A surface crowded with charged side chains is awkward to bind, because every charge that a binder covers loses water and needs a partner in return. The site on sulfopyruvate decarboxylase subunit alpha from Methanococcus maripaludis posed this problem: it was largely helical, with acids and lysines surrounding a modest patch of leucine and tyrosine.

The target sequence was: MNASEAVYKAILDSGVDFVTSVPCANLKTVLNYLNDDKDIQHIPVTREEEGIGVCTGAYLGGRKTALLMQNSGLGNSINAIGSLVKVYKIPILIIISHRGDLKEKISAQIPMGQWTKKLLETVEIPYFSPKTPDEAYKLIKDASELSINMEYPVAILLDALYWEHDK

The starting binder was a nanobody, numbered here sequentially rather than by an antibody scheme: EVKLVESGGGLVQPGGSLRLSCAASGFPFSVHEMGWYRQTPGKQRDLVADISYDGITNYGDSVKGRFTISRDNTKNTVYLQMNSLKPEDTAVYYCARLRKSTTGSKIYWGQGTQVTVSS

Predicted structure:
């Protein structure tokens, strides 16, 4: 499996049936796979904090949820994580395309890239950074289970080196 | 929803050939394992052949050397070329998609197509 196949397959094999997303370049292929899969309800949103809210409602309605986003969306989601997700103990599998780190070419992406892990630690979201498609397949499945058992979100960080396995 | 539609079944004489097709929709076909199973009345469904997403094939002992599974990811279609058909090959043939999850394996079945090998 290549990078995008492993992410998609792991989401599916985790029993996730409801996905929210904000599109970005690295997630394009994964989102196309999700759109082609009739077993998964995929709801694109305009801001990542909306994705958290929609996933919360879907979880309370009996769904198993994931949110796919770029790391910059963590910034607009902090209040929803605190005031909604932590208070009501909502599991969410969060798949993050991590820009602004090694190989980043756009200077405006660097501050959030440097802050991403610190922000996750501040809001107490565990995160894991698989390096290969095989690691991503296993870790995404494990992270989905950990999120359910913790009653809280768990994040998977996929950086530029990870996405090179799409080539 | 996962949808699998078989075609190409029919009546054929012993020693003849048939090609089964399975059109797939409702999932990203190119990343999934596909297979053909067959069932005679009163028996369990038996594996005929399967093919991984990257083209690795596996065959049941009774069809090895006579049947060939293939896939066309551009048409979302899996095929079963059946040569040197015998009366024992008479069965309903089912297209299958394998889905594995953290709670186990799941098989998605088509409706089936009848193959009858007789004089």
């Amino acid at each position: 499996m290549n990078a995008s196949e492993a992410v998609y397959k792991a989401i599916l094999d985790s029993g996730v049936d409801f996905v929210t997303s904000v599109p970005c370049a690295n997630l394009k292929t994964v989102l196309n796979y999700l759109n082609d899969d009739k077993d998964i309800q995929h709801i694109p949103v305009t801001r990542e904090e909306e994705g958290i809210g929609v996933c919360t409602g879907a979880y309370l309605g009996g769904r198993k949820t994931a949110l796919l986003m770029q790391n910059s969306g963590l910034g607009n989601s902090i209040n929803a994580i605190g005031s909604l997700v932590k208070v009501y103990k909502i599991p969410i599998l969060i798949i993050i395309s991590h820009r602004g780190d090694l190989k980043e070419k756009i200077s405006a992406q660097i501050p959030m890239g440097q802050w991403t892990k610190k922000l996750l630690e501040t809001v107490e979201i565990p995160y894991f950074s698989p390096k290969t498609p095989d690691e991503a397949y296993k870790l995404i499945k494990d992270a989905s289970e950990l999120s359910i058992n913790m009653e809280y979100p768990v994040a998977i960080l996929l950086d530029a080196l990870y996405w090179e396995h799409d080539k | 929803e996962v949808k699998l539609v078989e075609s190409g079944g029919g009546l054929v004489q012993p020693g003849g050939s048939l090609r089964l097709s399975c059109a797939a929709s409702g999932f990203p076909f190119s990343v999934h394992e596909m297979g053909w199973y067959r069932q005679t009345p009163g028996k369990q469904r038996d594996l005929v052949a399967d093919i991984s997403y990257d083209g690795i094939t596996n065959y049941g002992d009774s069809v090895k050397g006579r049947f060939t599974i293939s896939r066309d990811n551009t048409k979302n279609t899996v095929y079963l070329q059946m040569n040197s058909l015998k009366p024992e090959d008479t069965a309903v043939y089912y297209c299958a998609r394998l889905r594995k999850s953290t709670t186990g394996s799941k098989i998605y079945w088509g409706q089936g197509t009848q193959v009858t090998v007789s004089s």

All structures and effects on binding described here were computed, and none was measured.

Trial 1 made the mutation Pro28→Phe in the binder's CDR1. The starting design could not be placed reliably on the target, so the proline had no assignable contacts. The mutant was predicted to bind slightly worse, and the start remained the running best. Its placement was also uncertain, leaving no structural explanation for the difference.

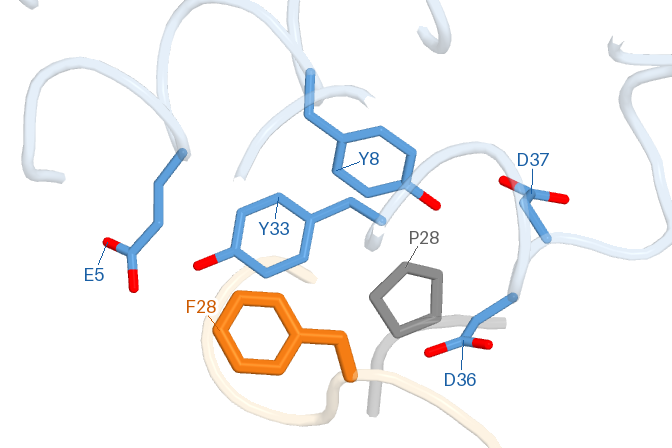
Binder mutation Pro28→Phe, with the old side chain in gray, the new one in orange, and target Glu5, Tyr8, Tyr33, Asp36 and Asp37 in blue. These views use one predicted model apiece and draw its polar contacts as dashes; a bond that most other predictions lack is treated as absent in the text.

Trial 2 tried Lys100→Arg in CDR3, where the lysine likewise had no defined partner. This was expected to help slightly, and the design became the running best. A credible binding arrangement now emerged, with Arg100 just grazing target Asp13. Arginine's broad guanidinium group may have suited that acidic neighborhood, although so light a contact hardly explained why the binder settled.

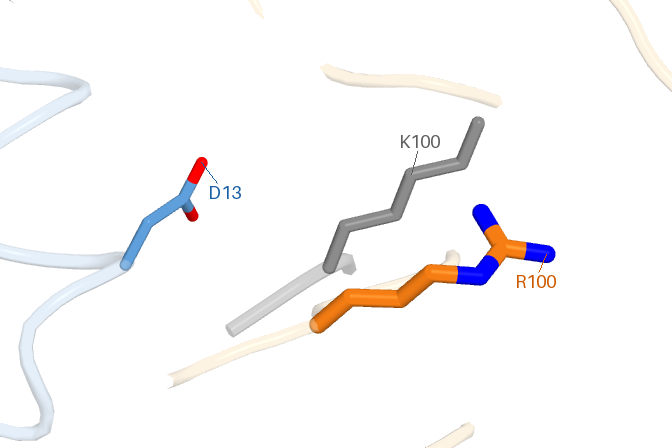
Binder mutation Lys100→Arg beside target Asp13.

In trial 3, the mutation was Thr102→Arg, also in CDR3. The threonine had formed a main-chain hydrogen bond with the backbone of target Asp13 and had also bonded to the backbone of target Ser14. The variant was predicted to bind worse and was set aside. It no longer had a dependable position on the target, perhaps because a long, charged side chain could not fit where the backbones ran so close.

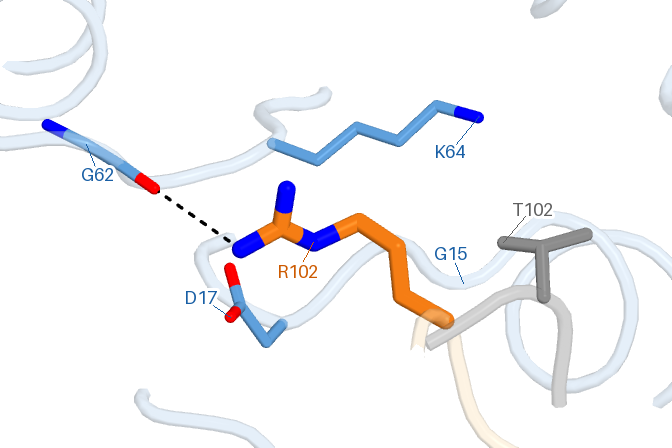
Thr102→Arg, with the old binder laid onto the new pose, near target Gly15, Asp17, Gly62 and Lys64.

Trial 4 combined Pro28→Lys and His32→Tyr in CDR1. The proline had rested against target Tyr8 and Tyr33, while the histidine had both touched and hydrogen-bonded to Tyr8. Together the mutations were predicted to improve binding, and both were carried forward.

Lys28 kept contact with the target's tyrosines and reached target Glu5, forming a salt bridge there and a hydrogen bond to Tyr33. Tyr32 lay against target Leu12 and hydrogen-bonded to target Asp37. Elsewhere, binder Tyr53 gained contact with target Lys9, while binder Arg97 lost its salt bridge to Asp37. Each new side chain offered a nonpolar body with a polar tip, which plausibly suited this mixed surface, but neither could be credited alone.

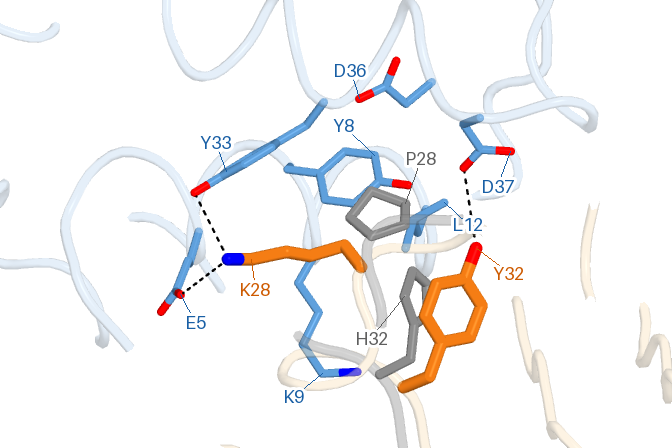
Binder mutations Pro28→Lys and His32→Tyr among target Glu5, Tyr8, Lys9, Leu12, Tyr33, Asp36 and Asp37.

Trial 5 paired Ser101→Lys with Lys106→Arg in CDR3. The serine had sat against target Asp13, and the lysine had formed a salt bridge with target Asp39. The pair was expected to hurt greatly and was dropped. No trustworthy complex emerged, although both new residues were positively charged and the original partners were acids. Crowding at position 101 was one possible cause, but the two effects could not be separated.

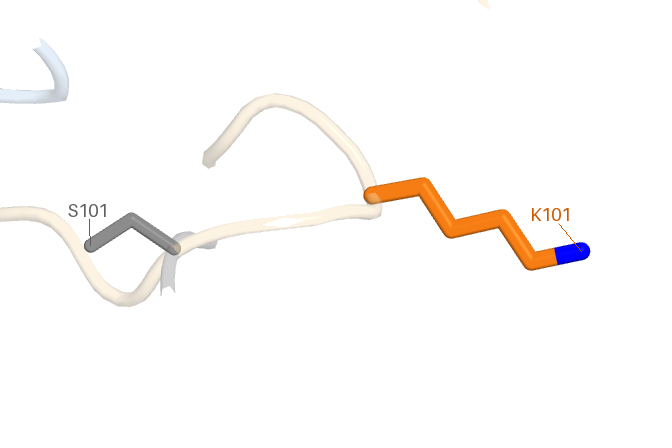
Ser101→Lys, with the old binder laid onto the new pose and no target residue near enough to draw.

Trial 6 introduced Thr103→Gly at a CDR3 position that had only brushed target Ser14, Gly15 and Lys64. Predicted binding was far worse, so the threonine stayed. The mutant's placement became uncertain, which the loss of such faint contacts did not readily explain. Threonine's branched side chain restricts the backbone, and glycine may have left the loop too flexible.

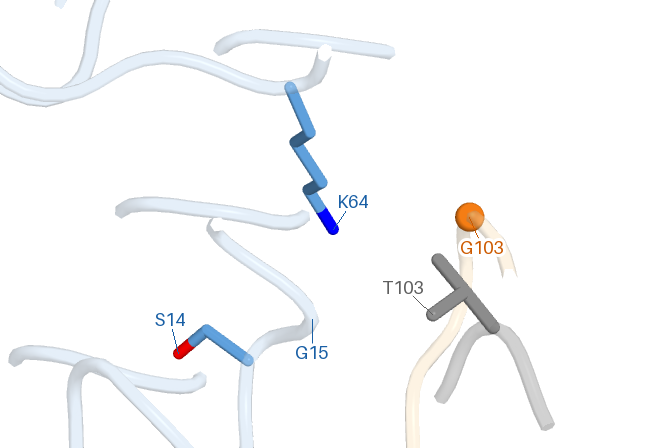
Binder mutation Thr103→Gly with target Ser14, Gly15 and Lys64.

Trial 7 turned to CDR1 with Val31→Trp. The valine had nestled among target Glu5, Tyr8 and Lys9, with its backbone hydrogen-bonded to Lys9. This design was predicted to bind far worse and was not kept. No contacts could be assigned to the tryptophan with confidence. Its indole ring was probably too large for a position so close to the target helix.

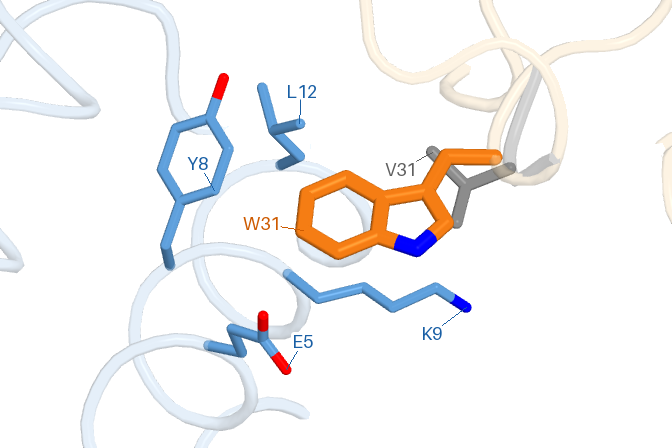
Val31→Trp, with the old binder laid onto the new pose, alongside target Glu5, Tyr8, Lys9 and Leu12.

Trial 8 made Arg99→Leu and Thr103→Pro together in CDR3. The arginine had lain against target Leu12 and Asp39 and formed salt bridges with Asp37 and Asp39; the threonine had skimmed target Ser14, Gly15 and Lys64. The combination was expected to hurt severely, and the running best stood. The binder lost its defined placement. Removing the salt bridges or forcing proline's geometry on the loop could each have contributed, and this trial did not distinguish them.

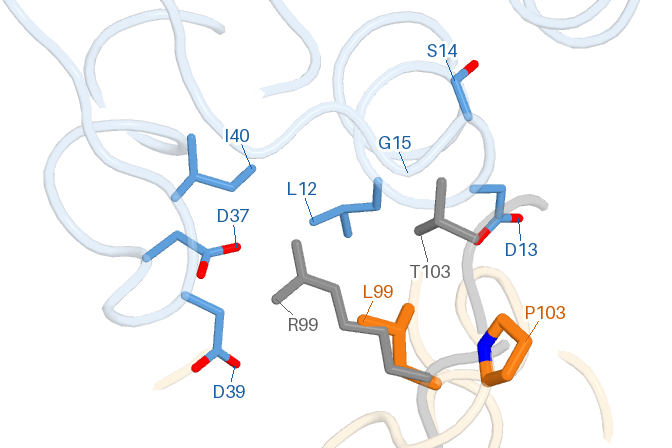
Binder mutations Arg99→Leu and Thr103→Pro with target Leu12, Asp13, Ser14, Gly15, Asp37, Asp39 and Ile40.

In trial 9, Gly26→Arg in CDR1 accompanied Arg99→Asn in CDR3. The glycine had made glancing contact with target Asp36, while the arginine had engaged target Leu12, Asp37 and Asp39. The result was predicted to bind far worse, and both mutations were discarded. The modelled complex was too uncertain to interpret. Short, polar asparagine may have covered Leu12 poorly, or position 26 may have needed glycine's backbone freedom.

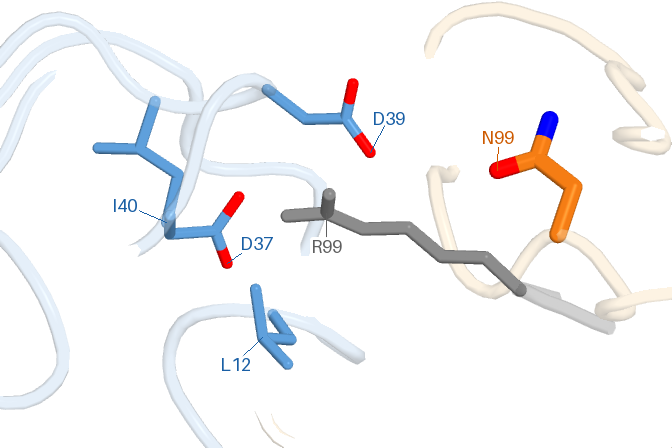
Binder mutation Arg99→Asn with target Leu12, Asp37, Asp39 and Ile40.

Trial 10 tested Tyr53→Glu in CDR2, where the tyrosine had leaned on target Met1 and Lys9. The mutation was expected to hurt badly and was rejected. Although glutamate could in principle have paired with Lys9, no reliable binding arrangement remained. The position seemed to need the ring's broad surface against methionine and the lysine's carbon chain more than an opposite charge.

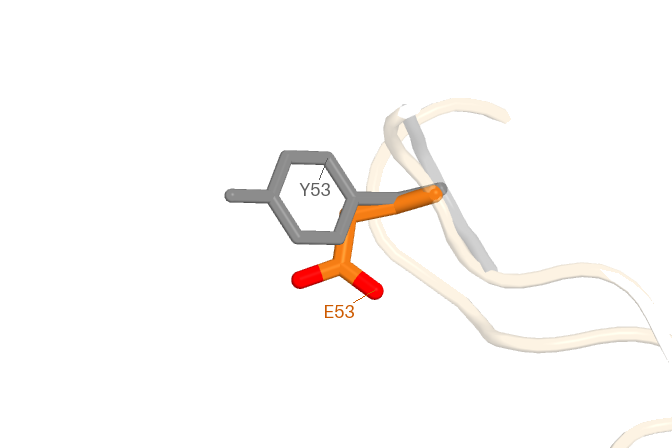
Tyr53→Glu, with the old binder laid onto the new pose and no target residue within drawing range.

Trial 11 joined Tyr32→Ile in CDR1 with Thr102→Gly in CDR3. The tyrosine had contacted target Leu12 and Asp37, and the threonine had hydrogen-bonded to target Lys64 and the backbone of Asp13 and Ser14. The design was predicted to bind about as well as the running best, which stayed in place.

Ile32 only grazed Leu12, while Gly102 used its backbone to bond with target Gly15 and Asp17. Binder Gly26 and Lys28 gained backbone hydrogen bonds to target Lys38 and Tyr8, respectively, and binder Val31 reached target Met1. Against this, the binder lost the hydrogen bond from Lys28 to target Tyr33, the salt bridge from Arg97 to target Asp39, and the contact of Arg99 with target Leu12. The interface appeared to have shifted, with gains roughly balancing losses.

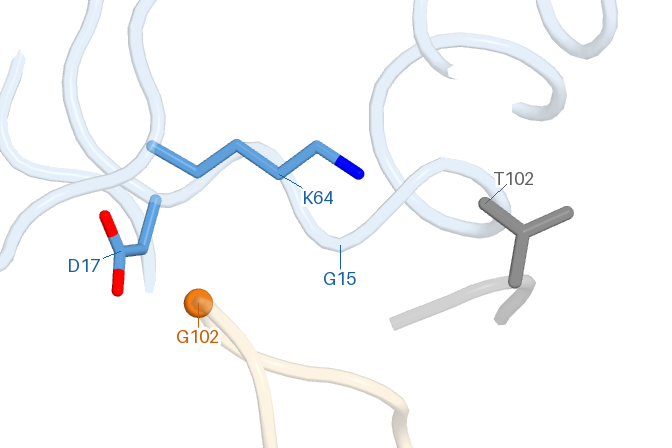
Thr102→Gly, with the old binder laid onto the new pose, near target Gly15, Asp17 and Lys64.

Trial 12 made Leu98→Ile at a CDR3 position with no persistent target contact. The mutant was predicted to bind better and became the running best. Isoleucine made no lasting contact either, so the contacts did not explain the gain. Branching nearer the backbone may have steadied the base of the loop.

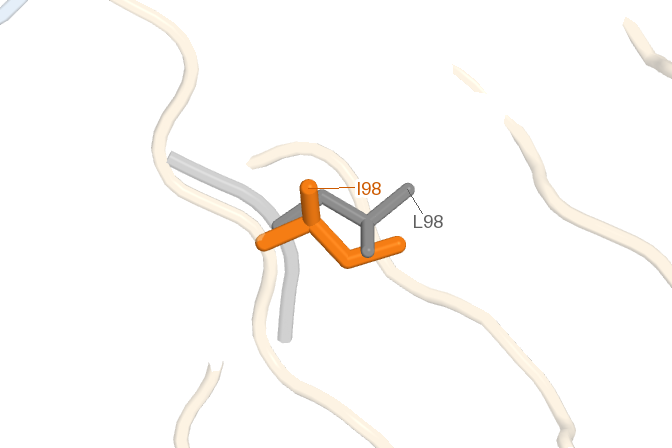
Binder mutation Leu98→Ile, with no target residue close enough to be shown.

Trial 13 combined Arg99→Leu with Ser105→Thr in CDR3. In the running best, the arginine had touched target Leu12, hydrogen-bonded to the backbone of target Leu12 and Val16, and formed a salt bridge with target Asp39. The serine had no regular partner. These mutations were expected to help, and both were kept.

Leu99 rested against Leu12, while Thr105 made no consistent target contact. Arginine's polar bonds were apparently dispensable here, perhaps because leucine covered Leu12 without the cost of burying a charge. This cast suspicion on Thr103→Pro in trial 8, although Ile98 and Thr105 also distinguished the two designs. The gain could not be assigned to Leu99 alone.

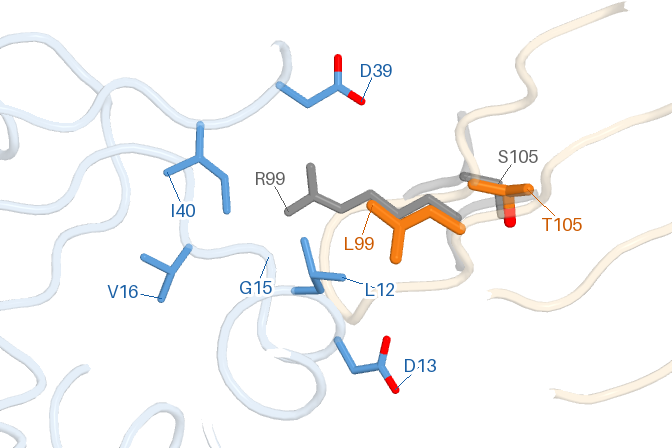
Binder mutations Arg99→Leu and Ser105→Thr with target Leu12, Asp13, Gly15, Val16, Asp39 and Ile40.

Trial 14 introduced Ser101→His in CDR3, where the serine had still sat against target Asp13. Binding was predicted to be far worse, and serine was retained. The histidine touched target Asp13 and Gly15, but neighboring binder Thr102 lost its hydrogen bonds to target Asp13, Ser14 and Lys64. The larger side chain probably displaced that stretch of loop, an interpretation that also fitted the lysine in trial 5.

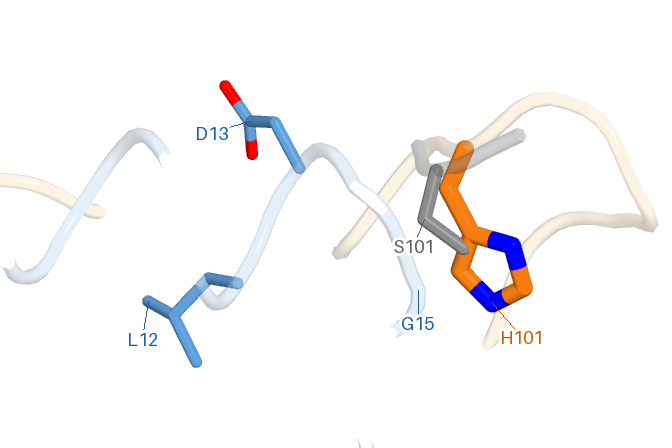
Binder mutation Ser101→His with target Leu12, Asp13 and Gly15.

Trial 15 paired Val31→Glu in CDR1 with Lys106→His in CDR3. The valine had contacted target Glu5, Tyr8 and Lys9, whereas the lysine by now only brushed target Asp39. The pair was expected to hurt greatly and was not adopted. The binder could no longer be placed with confidence. Putting a carboxylate beside Glu5 in a snug position was a plausible cause, though the histidine could also have contributed.

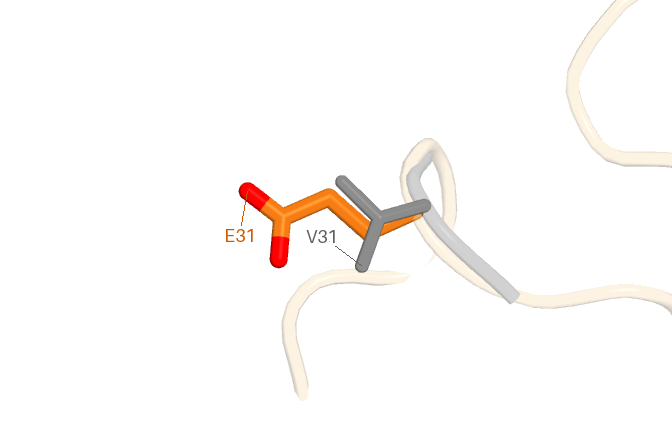
Val31→Glu, with the old binder laid onto the new pose and no target residue near enough to appear.

The overall best was the design from trial 13, carrying Pro28→Lys, His32→Tyr, Leu98→Ile, Arg99→Leu, Lys100→Arg and Ser105→Thr. It was predicted to bind far better than the start, with moderate confidence in its modelled interface.

Its sequence was: EVKLVESGGGLVQPGGSLRLSCAASGFKFSVYEMGWYRQTPGKQRDLVADISYDGITNYGDSVKGRFTISRDNTKNTVYLQMNSLKPEDTAVYYCARILRSTTGTKIYWGQGTQVTVSS

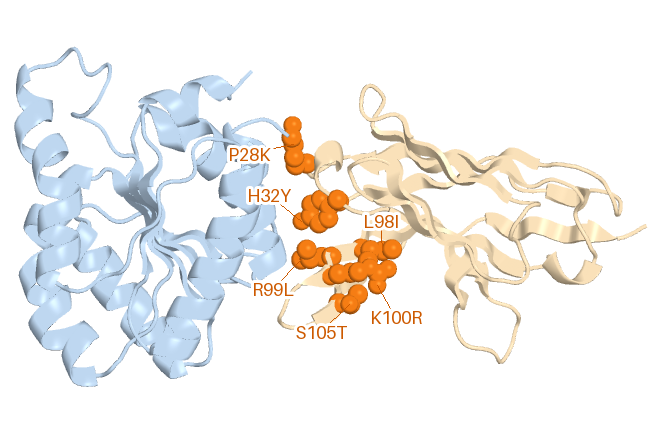
The whole final complex, with the target in pale blue, the binder in pale orange, and side chains that differ from the start as orange spheres.

The predictions favored a binder that covered the target's nonpolar patch and met the surrounding charges with polar groups. In CDR1, this meant a long, positive Lys28 reaching across target Tyr8 and Tyr33 to Glu5, Ser30 hydrogen-bonding to Glu5, a compact Val31 against the helix, and Tyr32 spanning target Leu12 and Asp37. CDR2 supplied the aromatic Tyr53 against target Met1 and Lys9. In CDR3, Arg97 paired with target Asp39, Leu99 covered target Leu12, and a small Ser101 left room for Thr102 to bond with the target backbone and Lys64. Binder Ile98 and, slightly, Arg100 were also favored, despite little or no direct contact.

The predictions argued against bulky side chains at binder positions 31, 101 and 102, an acid at 53, and glycine at 103. Glutamate at 31, asparagine at 99 and proline at 103 were also suspect, though each was tried only alongside another mutation. Overall, they favored close fit and a preserved CDR3 shape over adding a charge merely because an opposite one lay nearby.